# Designing a minibinder against a DUF7079 protein

The target is a DUF7079 domain-containing protein from Xanthomonadales.

Target sequence: MTETARERVWMALSELYLDTETDGFIAPCARVLAQSPFSRDELAQIWLDEVHPVLSYNLLAPAGVWDGFDRDWLCAEIRRQPRGWRARLQPAWWLRRADMRRRWSQLDAIIADLRSPAASD

Starting binder: MEREVDEALRAADDFLRRSLEPEYYERFRRVRPKFRDHIRQALSRPGGPEAFHEALRISAPQSSNPGVLARLADEMEPLLAELQRRRRR

Modelled complex:
């Protein structure tokens, strides 16, 4: 129960790691992230330190998951991972970082727009 | 070769259409060209059907549909092996 908002963020971000074209998932993902209680800086850290190390290898898999990641599996796997700066000791943390940071720029811009008081009118 | 690839792809497509909820089947439709390439690769080399099976079985537990993907892997391997034998002759 305690981690329900964080789990929703994890699941939304996981869609960007599916073995398929994922550009169409960016806007739906941003909407979920914008509704979360986390700051944009917190969302960046959750993605880069919690989700990316678990799922980055799916981007290299010869037959990676394309239908969706299982919620129970993903949440358990993320919870087993090192937190904070220790996440960066994982080789998976470093994999495909430039591509994921470019996608963060797209998400971040959309999140900022959705959270703007002027946009809500 | 392309006839055998088409036959295998049709079998996978039919299985997934009846086994997955529509939202997941639409995701398969988006990867169908890549899946076709995996089938072609599996038919092109010795041990290919077994490698295809193993790759799907490794990914299946992580998937939203682990039972469906495991069954797909198990059904596709003998089909690919049969089609590969047909190709040689």
């Amino acid at each position: 129960m305690t981690e329900t908002a964080r789990e929703r963020v994890w699941m939304a971000l996981s869609e960007l790691y599916l073995d398929t074209e994922t550009d169409g998932f960016i806007a739906p993902c941003a909407r979920v992230l914008a509704q979360s209680p986390f700051s944009r800086d917190e969302l960046a850290q959750i993605w880069l330190d919690e989700v990316h190390p678990v799922l980055s290898y799916n981007l290299l898999a010869p037959a990676g998951v394309w239908d969706g990641f299982d919620r129970d599996w993903l949440c358990a796997e993320i919870r087993r991972q090192p937190r904070g700066w220790r996440a960066r000791l994982q080789p998976a943390w470093w994999l495909r970082r430039a591509d994921m940071r470019r996608r963060w720029s797209q998400l971040d811009a959309i999140i900022a727009d959705l959270r703007s008081p002027a946009a809500s009118d | 070769m392309e006839r055998e690839v088409d036959e295998a792809l049709r079998a996978a497509d039919d299985f997934l259409r009846r086994s997955l909820e529509p939202e997941y089947y639409e995701r398969f439709r988006r990867v169908r060209p890549k899946f076709r390439d995996h089938i072609r690769q599996a038919l092109s080399r010795p041990g290919g059907p077994e490698a295809f099976h193993e790759a799907l079985r490794i990914s299946a537990p992580q998937s939203s549909n682990p039972g469906v993907l495991a069954r797909l892997a198990d059904e596709m391997e003998p089909l690919l092996a049969e089609l590969q034998r047909r190709r040689r002759r």

All structures and binding outcomes described here are computed predictions, not measurements.

1. What follows from K34E+L69E, when the binder's K34 (helix 2) forms a salt bridge with target D19 and its L69 (helix 4) rests on target W66? A large predicted loss. E34 only grazes the target, while E69 stays on W66 but lies near target D67. Acidic side chains probably suit this acidic surface poorly.

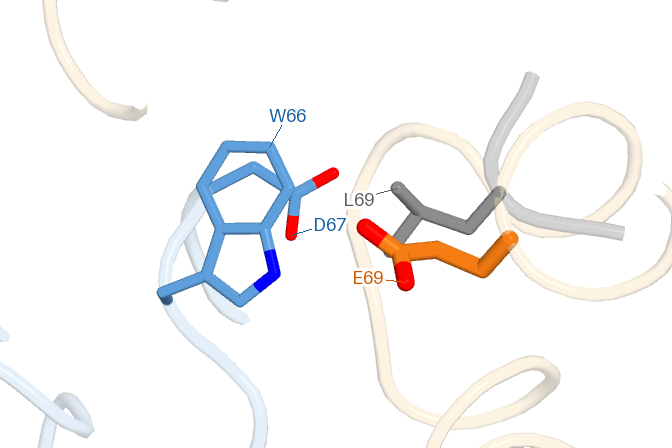
L69E beside target W66 and D67, with the old side chain gray, the new one orange and target residues blue. In every panel, a dashed line is a polar contact in that particular model; only those that persist from model to model count as bonds in the text.

2. The binder's loop residue L20 leans on target W66, and its P61 (helix 3) brushes target W73. How does L20R+P61G fare? It is predicted to bind far worse. Neither new residue holds a steady contact, binder L16 leaves W66, and binder R27 loses its salt bridge to target E15. Thinner hydrophobic cover for the tryptophan may be responsible, as may a more flexible helix.

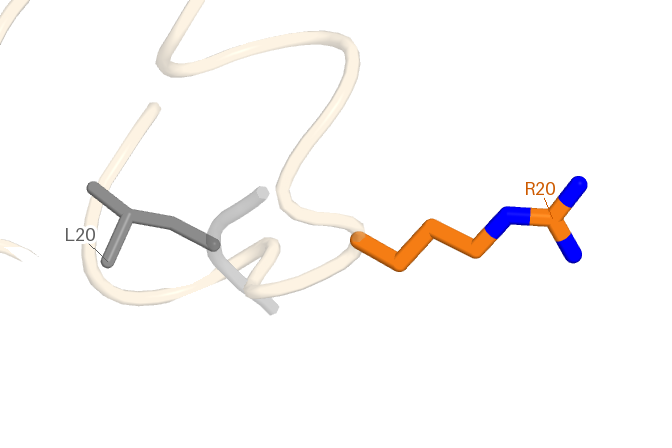
L20R, with the old binder overlaid on the new pose and no target residue near enough to draw.

3. What about S64V+P66R? The binder's loop residue S64 hydrogen-bonds to the backbone of target G68 and F69, while its P66 (helix 4) has no steady contact. This mutant comes out ahead in the prediction and becomes the parent sequence. V64 keeps the backbone-to-backbone bond and packing with G68, and R66 forms a salt bridge with target D70. The added charge pair may help, though neither substitution is tested alone.

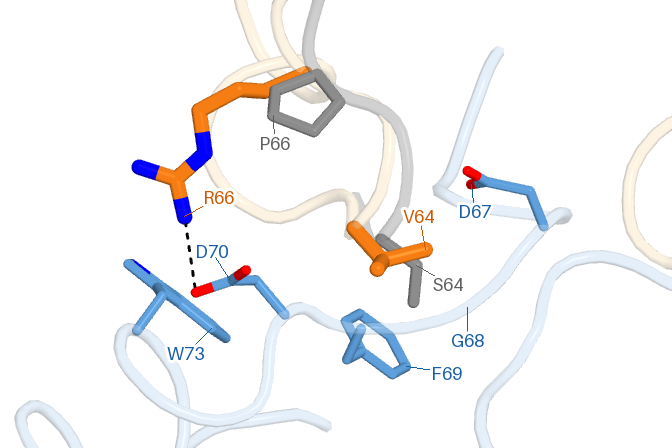
S64V and P66R with target D67, G68, F69, D70 and W73.

4. With binder R66 paired to target D70 and binder L69 on target W66, what does R66K+L69D do? It is predicted to impair binding. K66 keeps the salt bridge, but D69 leaves the tryptophan and sits near target D67. As with glutamate here, lost hydrophobic character and charge repulsion are likely causes.

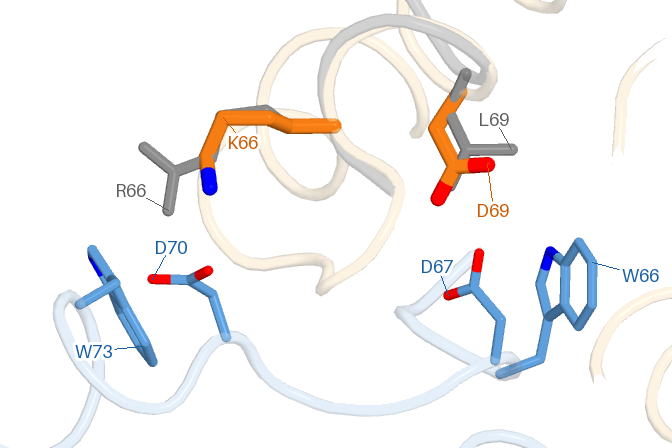
L69D and R66K with target W66, D67, D70 and W73.

5. F28Y+R66L changes a helix 2 ring that touches target W66, along with the arginine paired to target D70. Which way does it go? The calculation disfavors it. Y28 still meets W66, but L66 has no steady partner and binder L20 loses its contact with the tryptophan. Either the missing salt bridge or disturbed packing could contribute.

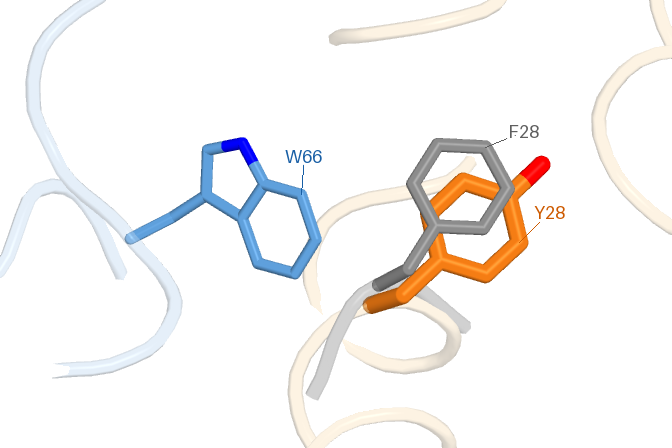
F28Y next to target W66.

6. Binder R27 (helix 2) forms a salt bridge with target E15, bonds to the backbone of target D67 and touches target W66, while binder A55 (helix 3) skims target A63. What comes of R27K+A55L? A predicted loss. K27 keeps both polar links and trades W66 for target L18 and F25, and L55 presses on target P62 and A63. These contacts do not explain the result.

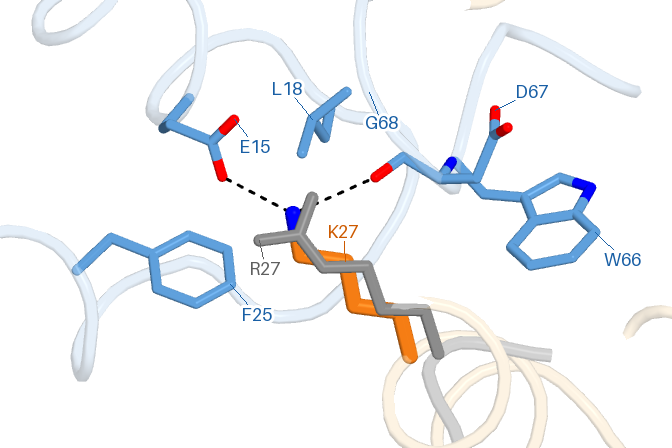
R27K among target E15, L18, F25, W66, D67 and G68.

7. How does the binder take S63A+L69I, given that its loop residue S63 hydrogen-bonds to target D67 and L69 touches target W66? It is predicted to bind worse. I69 still reaches W66, but binder A63 merely rests on target V65. The lost hydroxyl is a plausible cause, although isoleucine's different shape may also matter.

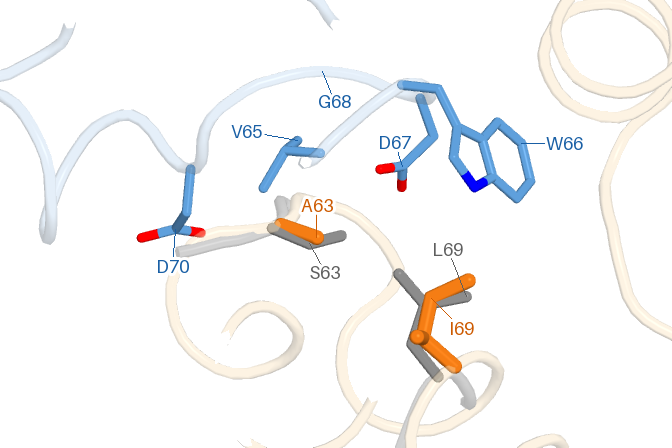
S63A and L69I with target V65, W66, D67, G68 and D70.

8. What of Q62V+S63K? Binder Q62 (helix 3) lies against target V65 and W73 and shares a backbone bond with target D70, and S63 bonds to target D67. The mutant comes out far behind in the prediction. V62 keeps D70 and W73, but K63 settles on V65 without bonding to D67, and binder S59 loses its hold on target A63 and G64. A short hydrogen bond donor seems to suit this spot better than a long cation.

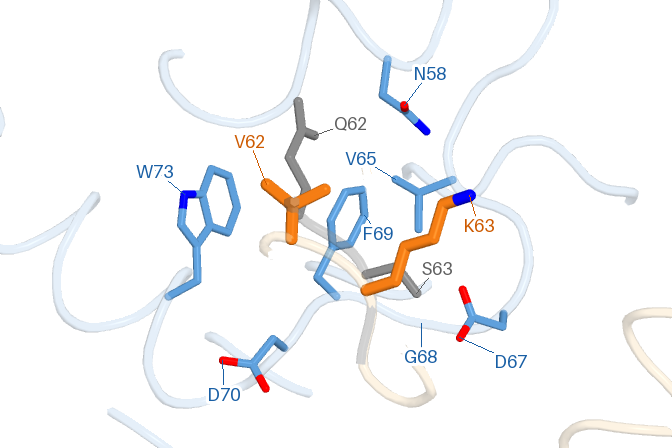
Q62V and S63K with target N58, V65, D67, G68, F69, D70 and W73.

9. Two rings on the binder's helix 2, Y24 and F28, lie against target D67 and W66 respectively. What is the effect of Y24H+F28R? The calculation strongly disfavors it. H24 has no steady contact, and binder N65 loses its backbone bond to D67. R28 still touches W66, but a charged group is probably a poor replacement in this hydrophobic cluster.

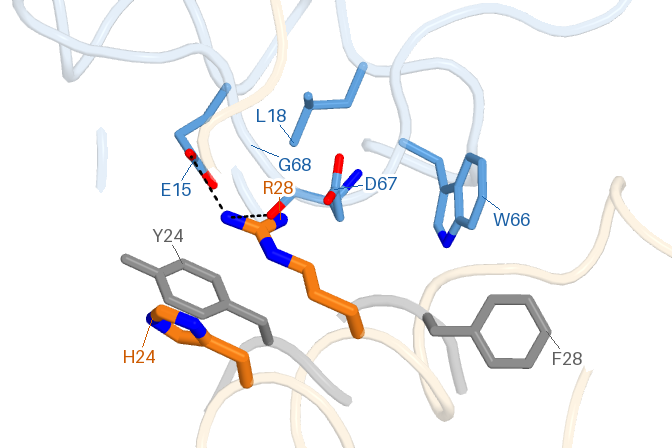
F28R and Y24H with target E15, L18, W66, D67 and G68, the old binder overlaid on the new pose.

10. Binder V31 (helix 2) touches target T20 and W66, and binder P61 only brushes target W73. Where does V31A+P61A lead? To a predicted gain, making this mutant the parent sequence. A31 keeps both contacts and adds a backbone bond to T20, while binder H38 bonds to target D19 and binder R30 meets target F25. Binder A61 remains peripheral. The smaller residue at 31 may let helix 2 settle closer, though alanine at 61 could also steady helix 3.

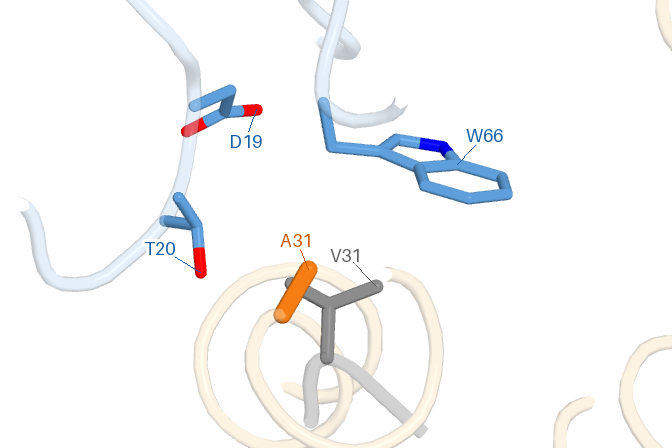
V31A with target D19, T20 and W66.

11. In this parent sequence, binder F52 (helix 3) rests on target A63, and R66 now hardly reaches target D70. What does F52M+R66Q bring? Essentially no predicted change, so the parent sequence stays. M52 covers A63, and Q66 has no steady contact. The earlier salt bridge appears dispensable in this setting.

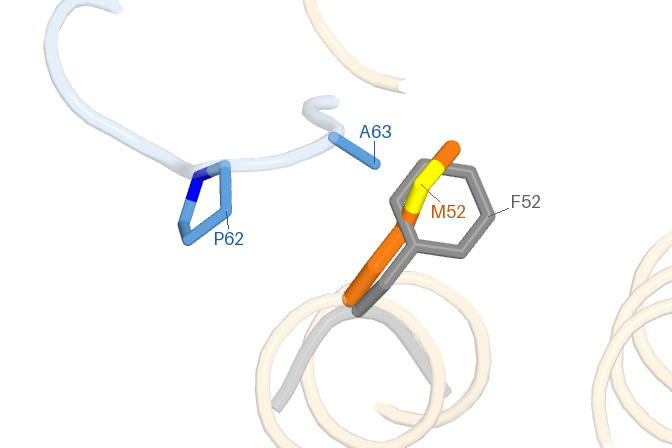
F52M beside target P62 and A63.

12. What happens with R27H+K34Y, when binder R27 holds target E15 and D67 and binder K34 now lies on target T20? It is predicted to impair binding severely. H27 bonds to target E77 instead, and Y34 lands on target D70 and W73. Such different partners suggest that the binder has shifted, perhaps for lack of a long cation to reach E15.

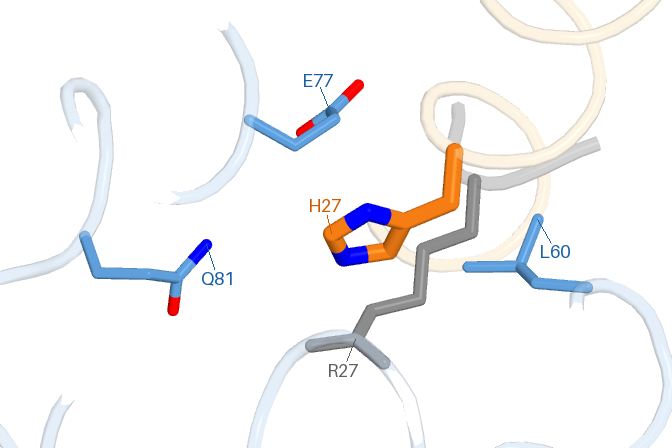
R27H with target L60, E77 and Q81, the old binder overlaid on the new pose.

13. Binder H38 (helix 2) hydrogen-bonds to target D19 and the backbone of target P62. Both it and binder A55 touch target P62 and A63. How does H38F+A55W compare? It comes out behind in the prediction. F38 keeps the packing but neither bond, W55 touches only P62, and binder A31 loses its bond to target T20. Histidine's polar ring probably helps position helix 2, and tryptophan may be too bulky.

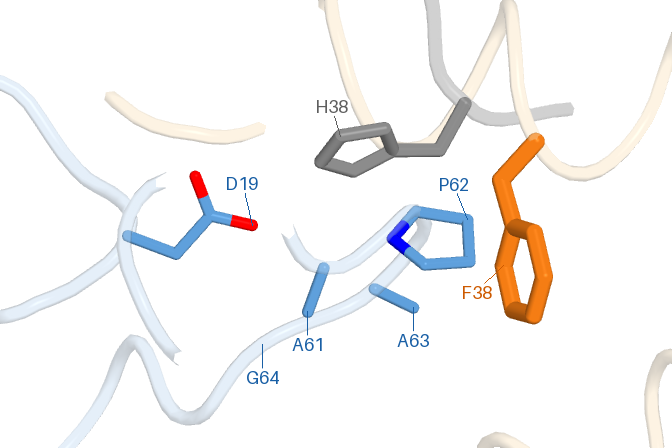
H38F with target D19, A61, P62, A63 and G64.

14. And H38A+A55H, which alters the same two binder residues facing target P62 and A63? The result is a predicted loss. H55 bonds to the backbone of A63, but A38 only touches P62, and the link from binder A31 to target T20 disappears again. Both mutants lack the hydrogen bonds at 38, suggesting a shared cause, though both also enlarge 55.

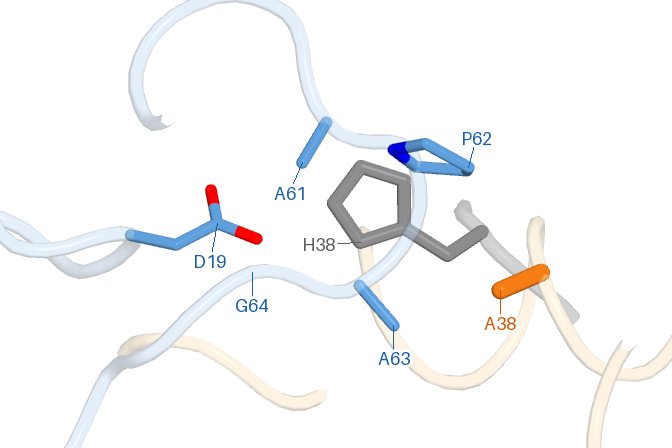
H38A with target D19, A61, P62, A63 and G64.

15. Binder A61 grazes target W73, and binder S63 bonds to target D67. What does A61G+S63W yield? It is predicted to bind much worse. G61 stays marginal, while W63 spreads across target G64 through D67 without that hydrogen bond. Binder S59 loses its backbone partners, target A63 and V65. The large ring probably crowds the target loop, and glycine may loosen the helix.

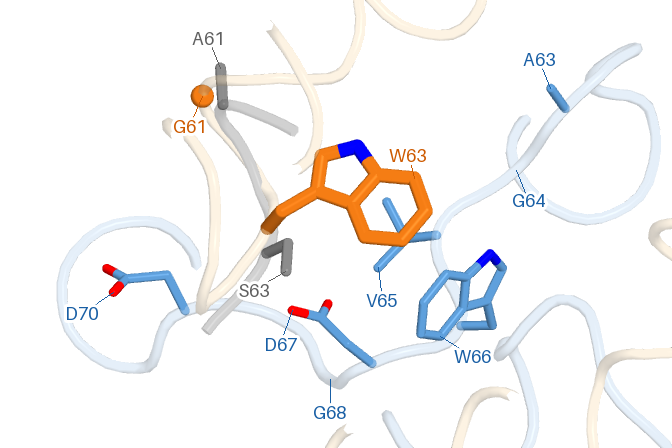
S63W and A61G with target A63, G64, V65, W66, D67, G68 and D70.

16. What about A55S+S63T, with binder A55 against target P62 and A63, and binder S63 bonded to target D67? The prediction is about level, and the parent sequence is kept. S55 retains its packing and bonds to the backbone of A63. T63 preserves the D67 bond and adds one to the backbone of target G68. Reduced packing by binder H38 and V64 may offset these additions.

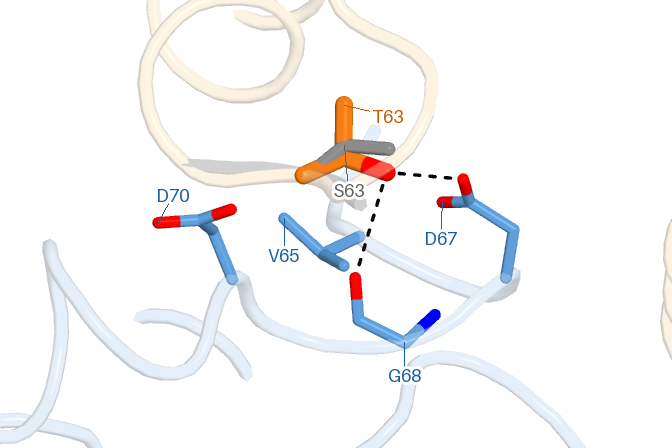
S63T with target V65, D67, G68 and D70.

The best design is mutant 10, which carries V31A+P61A+S64V+P66R. It is predicted to bind far better than the starting binder, with a confidently modelled interface.

Final binder: MEREVDEALRAADDFLRRSLEPEYYERFRRARPKFRDHIRQALSRPGGPEAFHEALRISAAQSVNRGVLARLADEMEPLLAELQRRRRR

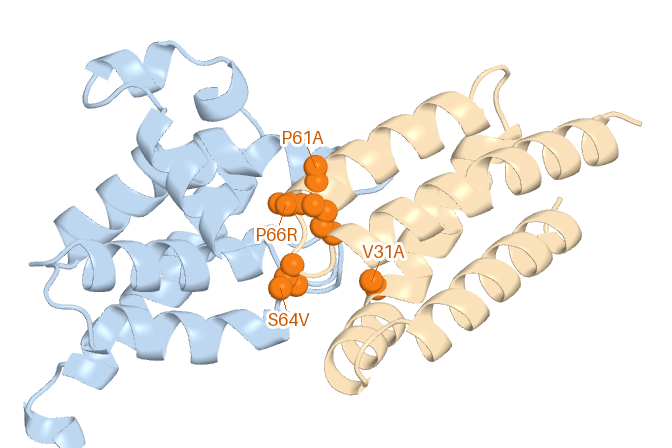
The final complex, with the target pale blue, the binder pale orange and side chains that differ from the start as orange spheres.

What does this target want from a binder? Because substitutions came in pairs, preferences at single positions are inferences. The predictions favor a hydrophobic cradle for target W66, built from binder L16, L20, F28, L69 and a small A31. Around it, they favor arginine at binder 27 for target E15 and D67, tyrosine at 24 against D67, and histidine at 38 for target D19 and P62.

Along the target loop from P62 to D70, the calculation favors a close fit: alanine or serine at binder 55, and serine or threonine at 63 to bond with target D67. Binder S59, Q62, V64 and N65 supply further hydrogen bonds, many involving the backbone. Binder 52 appears to accept methionine, and 66 glutamine.

The predictions argue against acidic residues at binder 34 and 69, charges in the tryptophan cradle, bulky side chains at 55 or 63, and possibly glycine at 61.